Scientist: The target is a LytTR family transcriptional regulator from Eubacteriales.
Target sequence: MKLRIEKGTEYTETEIIIHCLEVDERLNSLIAQIRMYDLTIPVKKEGRNYVLSTDSLYYFESVEEKTFAYQKAEVYECSLRLYELEERLAGTAFTRVGKACVLNTAVVEGVRPMLGGRLEALLENGERIVVSRHYVPAFKMKFGLGEREDV
Starting nanobody, numbered sequentially along the chain: QVQLQESGGGLVMTGGSLRLSCAVSGRTSSINAVAWFRQAPGKEREFVSGMKLRGGIKYSADSVKDRFTISRDKTKNTVYLQMNSLKPEDTAVYYCAALVVTAANVDDWLDTMDYWGQGTQVTVSS

Folding the sequences together gives this model.
Amino acid sequence: MKLRIEKGTEYTETEIIIHCLEVDERLNSLIAQIRMYDLTIPVKKEGRNYVLSTDSLYYFESVEEKTFAYQKAEVYECSLRLYELEERLAGTAFTRVGKACVLNTAVVEGVRPMLGGRLEALLENGERIVVSRHYVPAFKMKFGLGEREDV
Amino acid sequence: QVQLQESGGGLVMTGGSLRLSCAVSGRTSSINAVAWFRQAPGKEREFVSGMKLRGGIKYSADSVKDRFTISRDKTKNTVYLQMNSLKPEDTAVYYCAALVVTAANVDDWLDTMDYWGQGTQVTVSS
Repeated sequence: MKLRIEKGTEYTETEIIIHCLEVDERLNSLIAQIRMYDLTIPVKKEGRNYVLSTDSLYYFESVEEKTFAYQKAEVYECSLRLYELEERLAGTAFTRVGKACVLNTAVVEGVRPMLGGRLEALLENGERIVVSRHYVPAFKMKFGLGEREDV
Repeated sequence: QVQLQESGGGLVMTGGSLRLSCAVSGRTSSINAVAWFRQAPGKEREFVSGMKLRGGIKYSADSVKDRFTISRDKTKNTVYLQMNSLKPEDTAVYYCAALVVTAANVDDWLDTMDYWGQGTQVTVSS
């Protein structure tokens, strides 16, 4: 894959143009990550409001009707409910992995099986997230696990 | 190495209160979560209450949500479980556990805790 970057004052907004024979599964994955870069999520911490790019977020967790957004090290409160986040992040690398958790599959380094048809996902910051049995098929499709990955 | 030592168990009447303590020692700086579990005779070990240290987020099982409170004394490296309005069905061995490196969904903490205490008996009599 070749990357060409053209700079100039005539460009008033950034464009991404993909020349390809076919939009295959690998290219679809790249397009989903590009869309995540442009999506932002409003969050709050210690009385301050922030707007975070979704490509910097690791996962969301619902705890007692509050939603928390997790970065590599920081944790923020998010006003969106998990179902709203699923809708907003549709078509991205994010997927529901439990009834209280939506995970960015782009930050998963590897997986291993657990009892009961579950998976353990190892994240880039060393955290581990369990993918509940019900959500394993959708998770495998987004992470790119075919039938060939047994860990 | 991390070591967990529970204390504060004992015999108490229905409606009474107890405060359990979990003293955490060793290489404590890497602990990400601390939780209480319990196991009644003939039953499986079950989650009671816990906290993630990142963000101070607290979790409780529905059966104890309004009666038990978890807290932490950071200066003593001690986690407490305040148990109020105790019932005979709360009778169990209570275990403290710690997750050192990894944050996991609370529903799966039983399977993912790295260190366990020895347990302390709580008996609630009629």
Every structure and every outcome discussed here is computed, not measured. The first variant changes CDR3, asparagine 105 to aspartate and aspartate 107 to glutamate. Asn105 hydrogen-bonds to the backbone of the target's Val130, and Asp107 has no lasting contact. How does it fare?

Colleague: Predicted affinity is higher, so this variant becomes the baseline. Asp105 now touches the target's Gly98 and Lys99, with hydrogen bonds to Lys99's backbone and to Ser132, while Glu107 forms a salt bridge with Lys99. Acidic side chains plausibly suit this positively charged lysine.

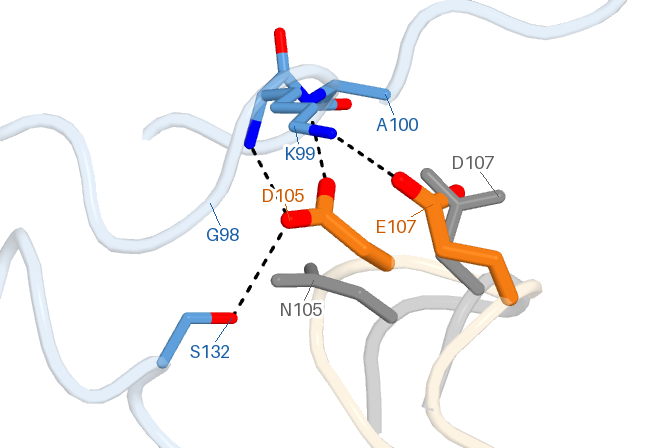
Asparagine 105 to aspartate and aspartate 107 to glutamate, old side chains gray and new ones orange, near the target's Gly98, Lys99, Ala100 and Ser132 in blue, with the old binder laid onto the new pose. These views use one predicted model apiece and draw its polar contacts as dashes; the text counts only contacts that most of the models share.

Scientist: Next, lysine 52 to arginine and arginine 54 to lysine in CDR2, with alanine 104 to threonine in CDR3. Lys52 pairs with the target's Glu61 and hydrogen-bonds to Tyr59. Arg54 lies against Tyr70 and Ala73, hydrogen-bonds to the backbone of Gln71 and Lys72, and pairs with Glu127. Ala104 touches Val97 and Cys101 and shares a backbone hydrogen bond with Val130.

Colleague: The combination is predicted to be damaging, and the baseline stays. Arg52 keeps its contacts and adds Tyr70 and Glu127. Lys54 keeps the Glu127 salt bridge but loses both hydrogen bonds, and Thr104 touches Glu61 and Cys101. With contacts both gained and lost, the result isn't really explained.

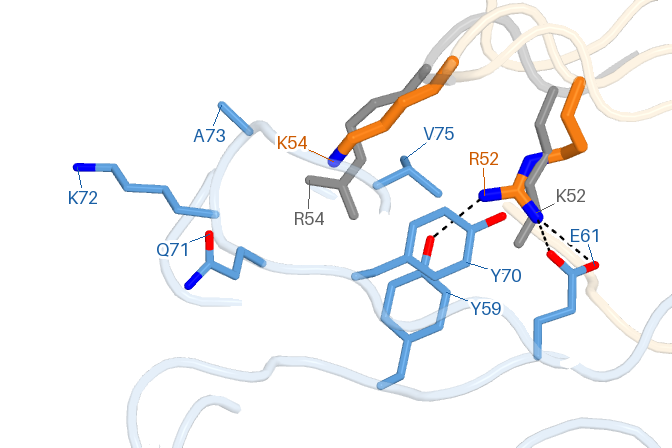
Arginine 54 to lysine and lysine 52 to arginine, near the target's Tyr59, Glu61, Tyr70, Gln71, Lys72, Ala73 and Val75.

Scientist: What about asparagine 32 to tyrosine in CDR1, alanine 104 to glycine and aspartate 111 to glutamate? Asn32 has no lasting contact, Ala104 is as before, and Asp111 meets Arg118 only fleetingly.

Colleague: Predicted affinity is much lower, so the baseline is unchanged. Glu111 does form a salt bridge with Arg118, but Tyr32 adds only weak contact with Tyr59 and Glu127, and Gly104 keeps only traces of contact. Glycine's missing side chain may be part of the cost.

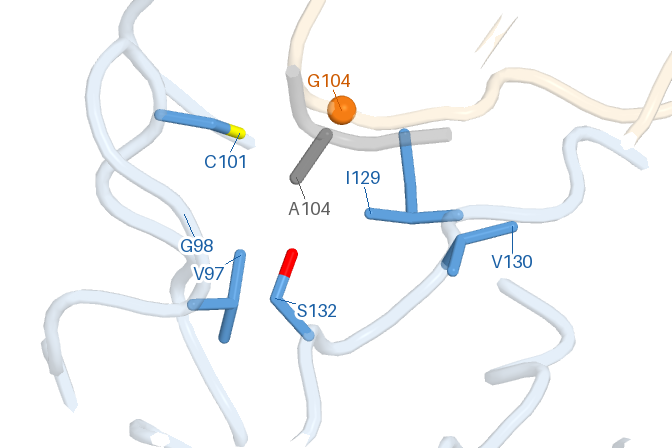
Alanine 104 to glycine, near the target's Val97, Gly98, Cys101, Ile129, Val130 and Ser132.

Scientist: Now arginine 54 to valine, valine 101 to lysine and alanine 104 to isoleucine. Arg54 and Ala104 have the baseline contacts already described; Val101 touches the target's Glu120 and Arg128.

Colleague: This one is predicted to be severely damaging and is dropped. The model gives no dependable placement, so there are no new contacts to compare. One likely factor is that uncharged valine cannot replace arginine's salt bridge with Glu127.

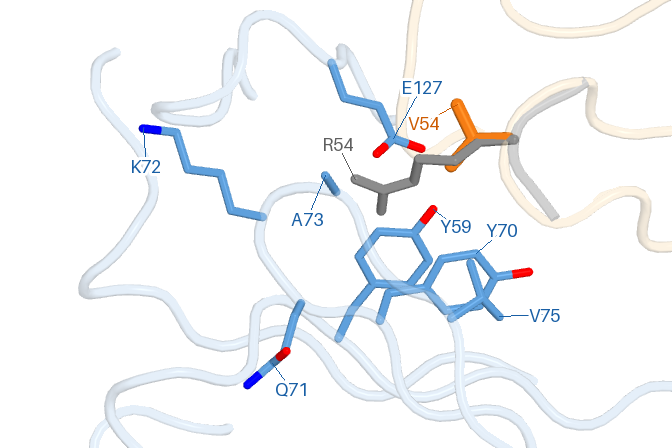
Arginine 54 to valine, with the variant laid onto the earlier design's pose, near the target's Tyr59, Tyr70, Gln71, Lys72, Ala73, Val75 and Glu127.

Scientist: And lysine 52 to proline, arginine 54 to glutamate and aspartate 105 to tyrosine? The first two give up positive charges facing the target's Glu61 and Glu127; the third replaces the residue bonded to Lys99's backbone and Ser132.

Colleague: Again predicted affinity falls a long way, and the baseline holds. No reliable pose emerges here either. Glutamate at 54 would probably be repelled by Glu127, though the three edits can't be separated.

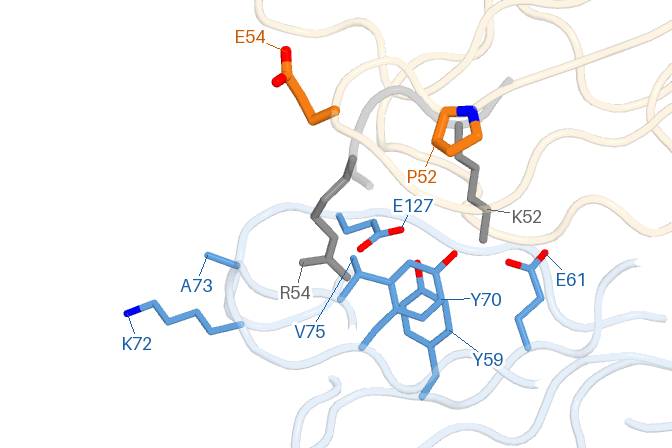
Arginine 54 to glutamate and lysine 52 to proline, with the variant laid onto the earlier design's pose, near the target's Tyr59, Glu61, Tyr70, Lys72, Ala73, Val75 and Glu127.

Scientist: Then three CDR3 edits: threonine 102 to isoleucine, alanine 104 to threonine and threonine 112 to leucine. Thr102 shares backbone hydrogen bonds with the target's Arg128 and Val130, Ala104 touches Val97 and Cys101, and Thr112 only grazes Val130.

Colleague: Together they are predicted to be advantageous, and this variant is the new baseline. Ile102 keeps the backbone bonds and reaches Tyr59, Glu127 and Ile129. Thr104 meets Glu61 and Cys101, and Leu112 rests on Arg118 and Val130. The extra nonpolar surface at 102 and 112 likely helps.

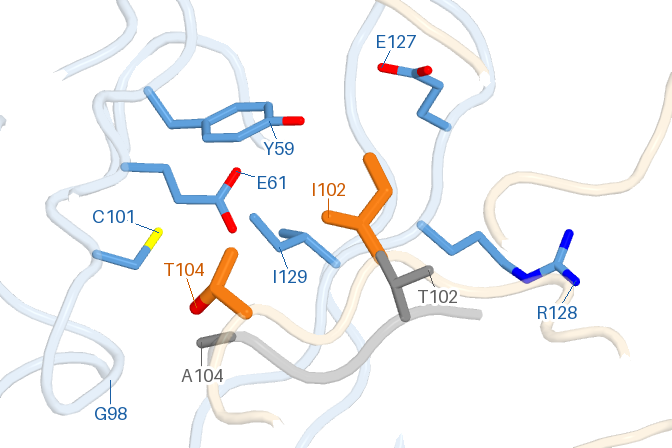
Threonine 102 to isoleucine and alanine 104 to threonine, near the target's Tyr59, Glu61, Gly98, Cys101, Glu127, Arg128 and Ile129.

Scientist: Lysine 52 to arginine and arginine 54 to lysine return, now with valine 100 to asparagine. Lys52 pairs with the target's Glu61 and touches Tyr59 and Tyr70. Arg54 pairs with Glu127, touches Ala73 and Val75, and bonds to Gln71's backbone. Val100 has only slight contact with Arg128.

Colleague: This time predicted affinity is higher, and the variant is carried forward. Arg52 still holds Glu61, Tyr59 and Tyr70. Lys54 keeps its salt bridge, adds Tyr70, and hydrogen-bonds to the backbone of both Gln71 and Lys72. Asn100 changes little. The positive charges still suit the acidic partners, but why the CDR2 pair does better here than before is not isolated.

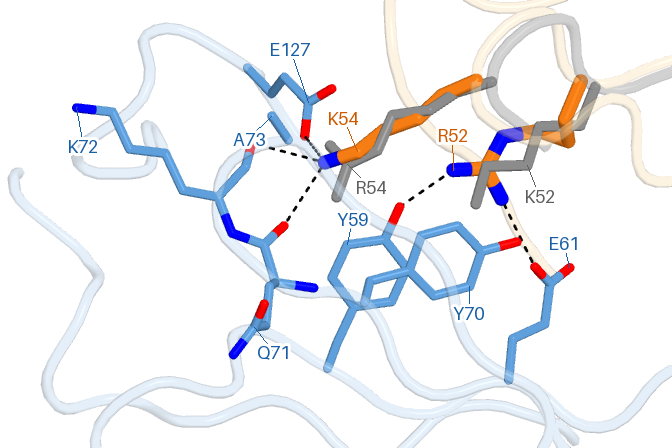
Arginine 54 to lysine and lysine 52 to arginine, near the target's Tyr59, Glu61, Tyr70, Gln71, Lys72, Ala73 and Glu127.

Scientist: Glycine 55 to arginine and isoleucine 102 to leucine come next. Gly55 makes slight contact with the target's Val75; Ile102 touches Tyr59, Glu127 and Ile129.

Colleague: Predicted affinity is far lower, so neither edit is kept. Arg55 gains Tyr70, Val75 and a salt bridge with Glu127, yet Lys54 loses Tyr70 and its backbone hydrogen bonds. Leu102 loses Glu127. Arg55 may be competing with Lys54 for the same patch.

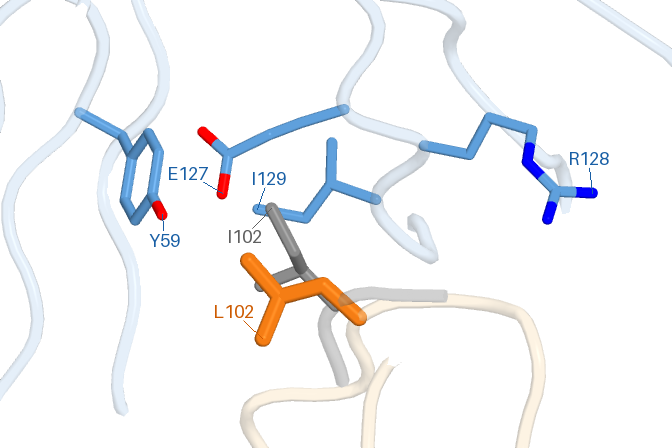
Isoleucine 102 to leucine, near the target's Tyr59, Glu127, Arg128 and Ile129.

Scientist: Consider isoleucine 57 to leucine, isoleucine 102 to phenylalanine and aspartate 108 to leucine. Ile57 sits on the target's Val63 and Phe68, Ile102 is as before, and Asp108 pairs with Arg118.

Colleague: It is predicted to be highly damaging; the baseline remains. Leu57 keeps its contacts, while Phe102 trades Tyr59 and Glu127 for Glu61. Leu108 still touches Arg118 but has no charge to pair with it, a probable contributor.

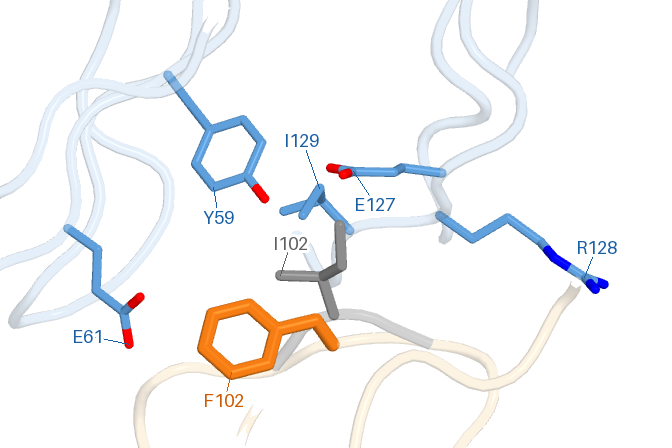
Isoleucine 102 to phenylalanine, near the target's Tyr59, Glu61, Glu127, Arg128 and Ile129.

Scientist: Here is a conservative-looking set: threonine 104 to alanine, glutamate 107 to aspartate and leucine 112 to isoleucine. Thr104 touches the target's Glu61 and Cys101, Glu107 pairs with Lys99, and Leu112 lies on Arg118.

Colleague: Even so, predicted affinity drops sharply, and the baseline stands. Ala104 adds Ala100, Asp107 keeps the salt bridge, and Ile112 adds Met114. The contacts don't account for the loss.

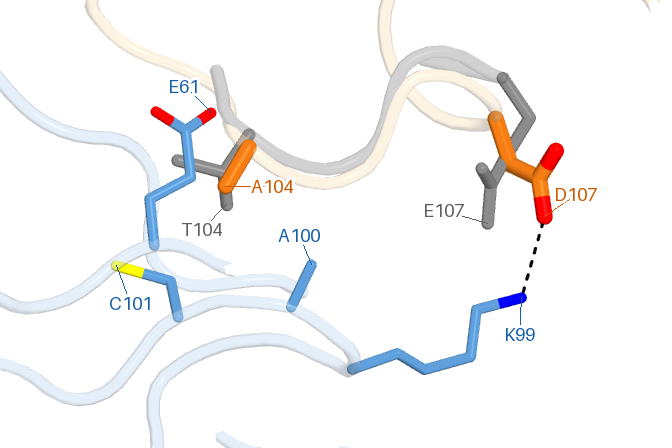
Threonine 104 to alanine and glutamate 107 to aspartate, near the target's Glu61, Lys99, Ala100 and Cys101.

Scientist: And lysine 54 to tyrosine with glutamate 107 to tyrosine? These replace the partners of the target's Glu127 and Lys99.

Colleague: The pair is predicted to be strongly damaging and is rejected. Tyr54 shifts to Ala73 and Glu74, Tyr107 finds no stable partner, and Asp105 loses its contacts too. Two lost salt bridges are the likely problem, since tyrosine is normally uncharged.

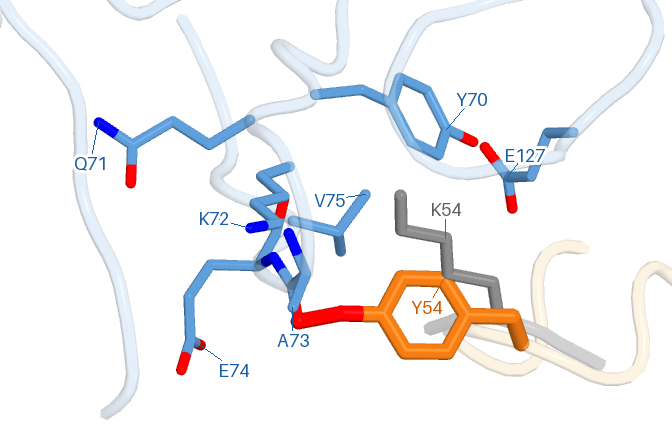
Lysine 54 to tyrosine, near the target's Tyr70, Gln71, Lys72, Ala73, Glu74, Val75 and Glu127.

Scientist: Aspartate 105 to glycine and leucine 112 to valine. Asp105 touches the target's Gly98 and Lys99 and bonds to Lys99's backbone and Ser132; Leu112 lies on Arg118.

Colleague: Much lower predicted affinity, so no change to the baseline. Gly105 makes no lasting contact, and Val112 makes only slight ones. Without a side chain, glycine cannot replace aspartate's hydrogen bonds, which probably matters.

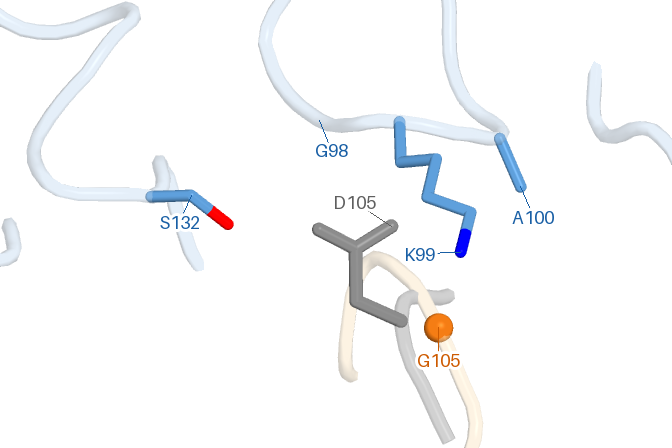
Aspartate 105 to glycine, near the target's Gly98, Lys99, Ala100 and Ser132.

Scientist: Does aspartate 105 to glutamate, with glutamate 107 to tyrosine, keep the acidic contact with the target's Lys99 region?

Colleague: Partly, but predicted affinity is still lower, and the baseline is retained. Glu105 preserves all of Asp105's contacts, whereas Tyr107 loses the salt bridge with Lys99. That lost charge pairing is the likelier cost.

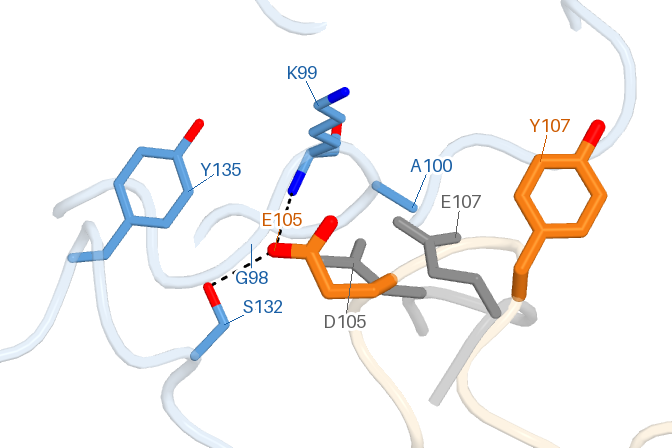
Aspartate 105 to glutamate and glutamate 107 to tyrosine, near the target's Gly98, Lys99, Ala100, Ser132 and Tyr135.

Scientist: Asparagine 32 to serine, lysine 54 to histidine and valine 101 to threonine. Asn32 only brushes the target's Glu127, Lys54 pairs with it, and Val101 touches Arg128 and Val130.

Colleague: The set is predicted to be very damaging and goes no further. Ser32 makes no lasting contact. Thr101 gains contacts, including a hydrogen bond to Glu120. His54 keeps Ala73 and a hydrogen bond to Glu127 but loses Tyr70 and Val75, so weaker charge pairing there may contribute.

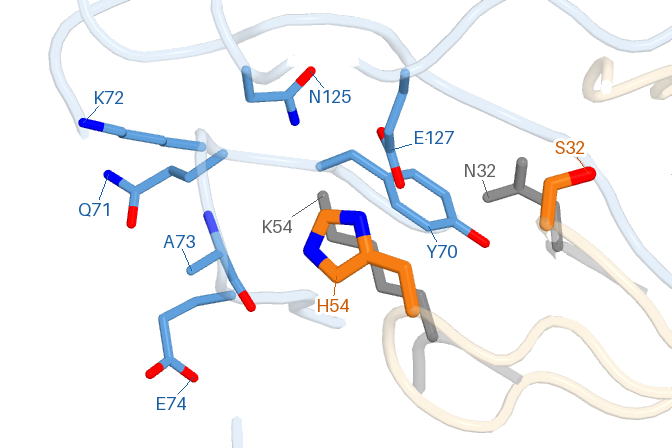
Lysine 54 to histidine and asparagine 32 to serine, near the target's Tyr70, Gln71, Lys72, Ala73, Glu74, Asn125 and Glu127.

Scientist: Arginine 52 to lysine, aspartate 111 to serine and leucine 112 to phenylalanine. Arg52 pairs with the target's Glu61, Asp111 pairs with Arg118, and Leu112 touches Arg118.

Colleague: Predicted affinity is far lower, and the baseline survives. Lys52 keeps Glu61, and Phe112 gains Met114 and Val130, but Ser111 makes no steady contact. Neutral serine cannot pair with Arg118, a plausible reason.

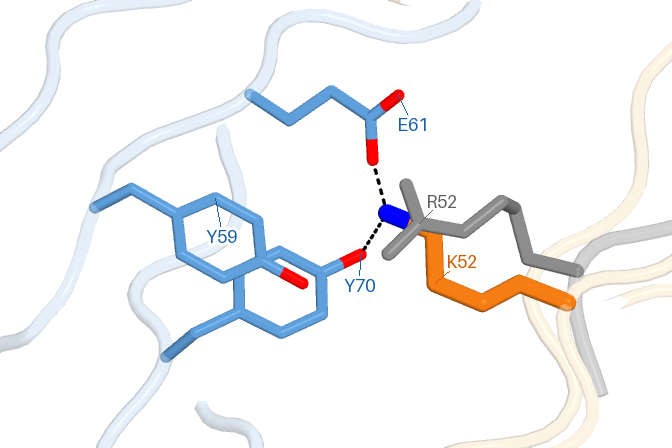
Arginine 52 to lysine, near the target's Tyr59, Glu61 and Tyr70.

Scientist: Isoleucine 102 to leucine again, now with alanine 103 to leucine and aspartate 105 to arginine. Ala103 touches the target's Val130; the other two have their baseline contacts.

Colleague: This is predicted to be severely damaging, so it is set aside. Leu103 keeps Val130 and Leu102 loses Glu127. Arg105 makes no steady contact, and Glu107 loses its salt bridge. Arginine is probably repelled by Lys99.

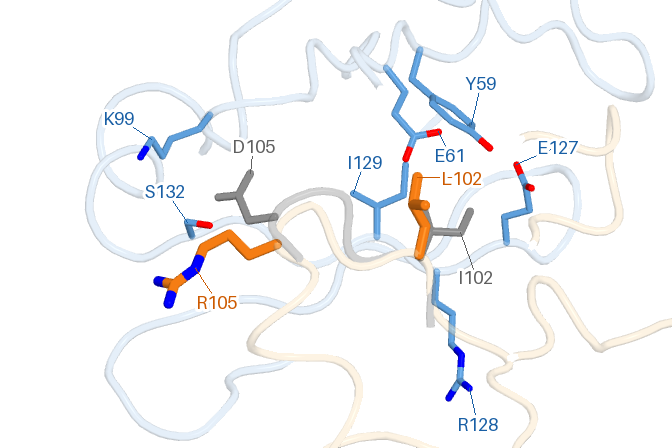
Isoleucine 102 to leucine and aspartate 105 to arginine, near the target's Tyr59, Glu61, Lys99, Glu127, Arg128, Ile129 and Ser132.

Scientist: Isoleucine 57 to valine, alanine 103 to valine and aspartate 111 to glutamate. Ile57 sits on the target's Val63 and Phe68, Ala103 on Val130, and Asp111 pairs with Arg118.

Colleague: The trio is predicted to be advantageous and becomes the baseline. Val57 and Val103 keep their contacts; Glu111 holds Arg118 and adds Leu115. Ser60's backbone also gains a hydrogen bond to Glu64. Retained charge pairing plus modest new contact may explain the gain, with no single edit isolated.

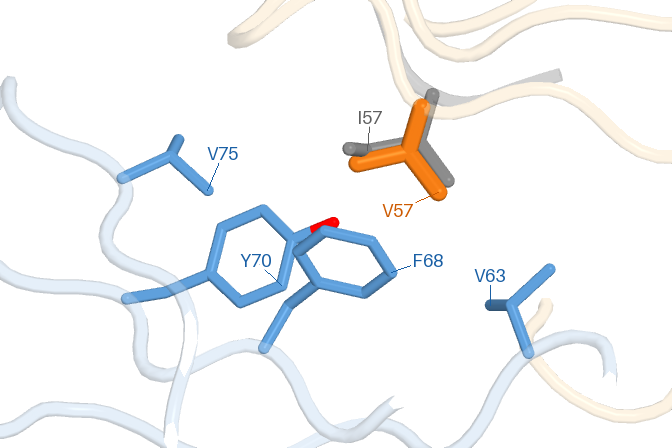
Isoleucine 57 to valine, near the target's Val63, Phe68, Tyr70 and Val75.

Scientist: Aspartate 105 to phenylalanine and glutamate 107 to isoleucine, both beside the target's Lys99?

Colleague: Predicted affinity is much lower, and the baseline is untouched. Phe105 touches only Lys99, and Ile107 has no lasting partner. Nonpolar side chains likely cannot replace the lost polar and charged contacts.

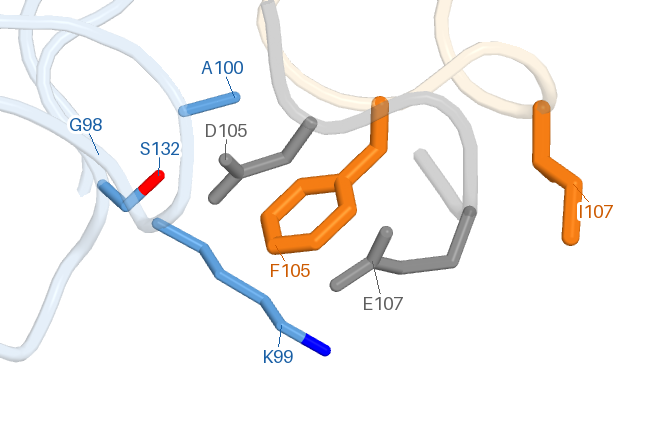
Aspartate 105 to phenylalanine and glutamate 107 to isoleucine, near the target's Gly98, Lys99, Ala100 and Ser132.

Scientist: Which design is best overall?

Colleague: The one with Val57, Val103 and Glu111, predicted to bind far better than the start.
Final sequence: QVQLQESGGGLVMTGGSLRLSCAVSGRTSSINAVAWFRQAPGKEREFVSGMRLKGGVKYSADSVKDRFTISRDKTKNTVYLQMNSLKPEDTAVYYCAALNVIVTDVEDWLELMDYWGQGTQVTVSS

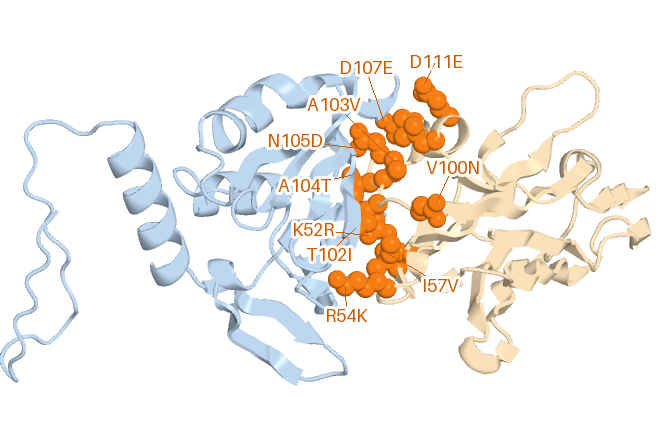
The whole final complex, target pale blue and binder pale orange, with side chains that differ from the start as orange spheres.

Scientist: So what does this target want from a binder?

Colleague: The predictions favor complementary charge around a nonpolar centre. In CDR2, they favor a positive residue at 52 for the target's Glu61 and at 54 for Glu127; lysine and arginine both appear in successful designs. A branched nonpolar residue at 57, isoleucine or valine, suits Val63 and Phe68.

In CDR3, isoleucine at 102 is the best supported choice against Tyr59 and Ile129, since the sets with leucine or phenylalanine fail. Aspartate at 105 and glutamate at 107 suit the Lys99 region, while acids at 108 and 111 pair with Arg118. Leucine at 112 adds nonpolar contact.

What to avoid is losing or reversing those charges, or putting glycine or bulky nonpolar groups at 105. Because every variant combines edits, these remain predicted preferences, not proven single-residue effects. Keeping contacts is no guarantee either, as the alanine 104, aspartate 107 and isoleucine 112 set shows.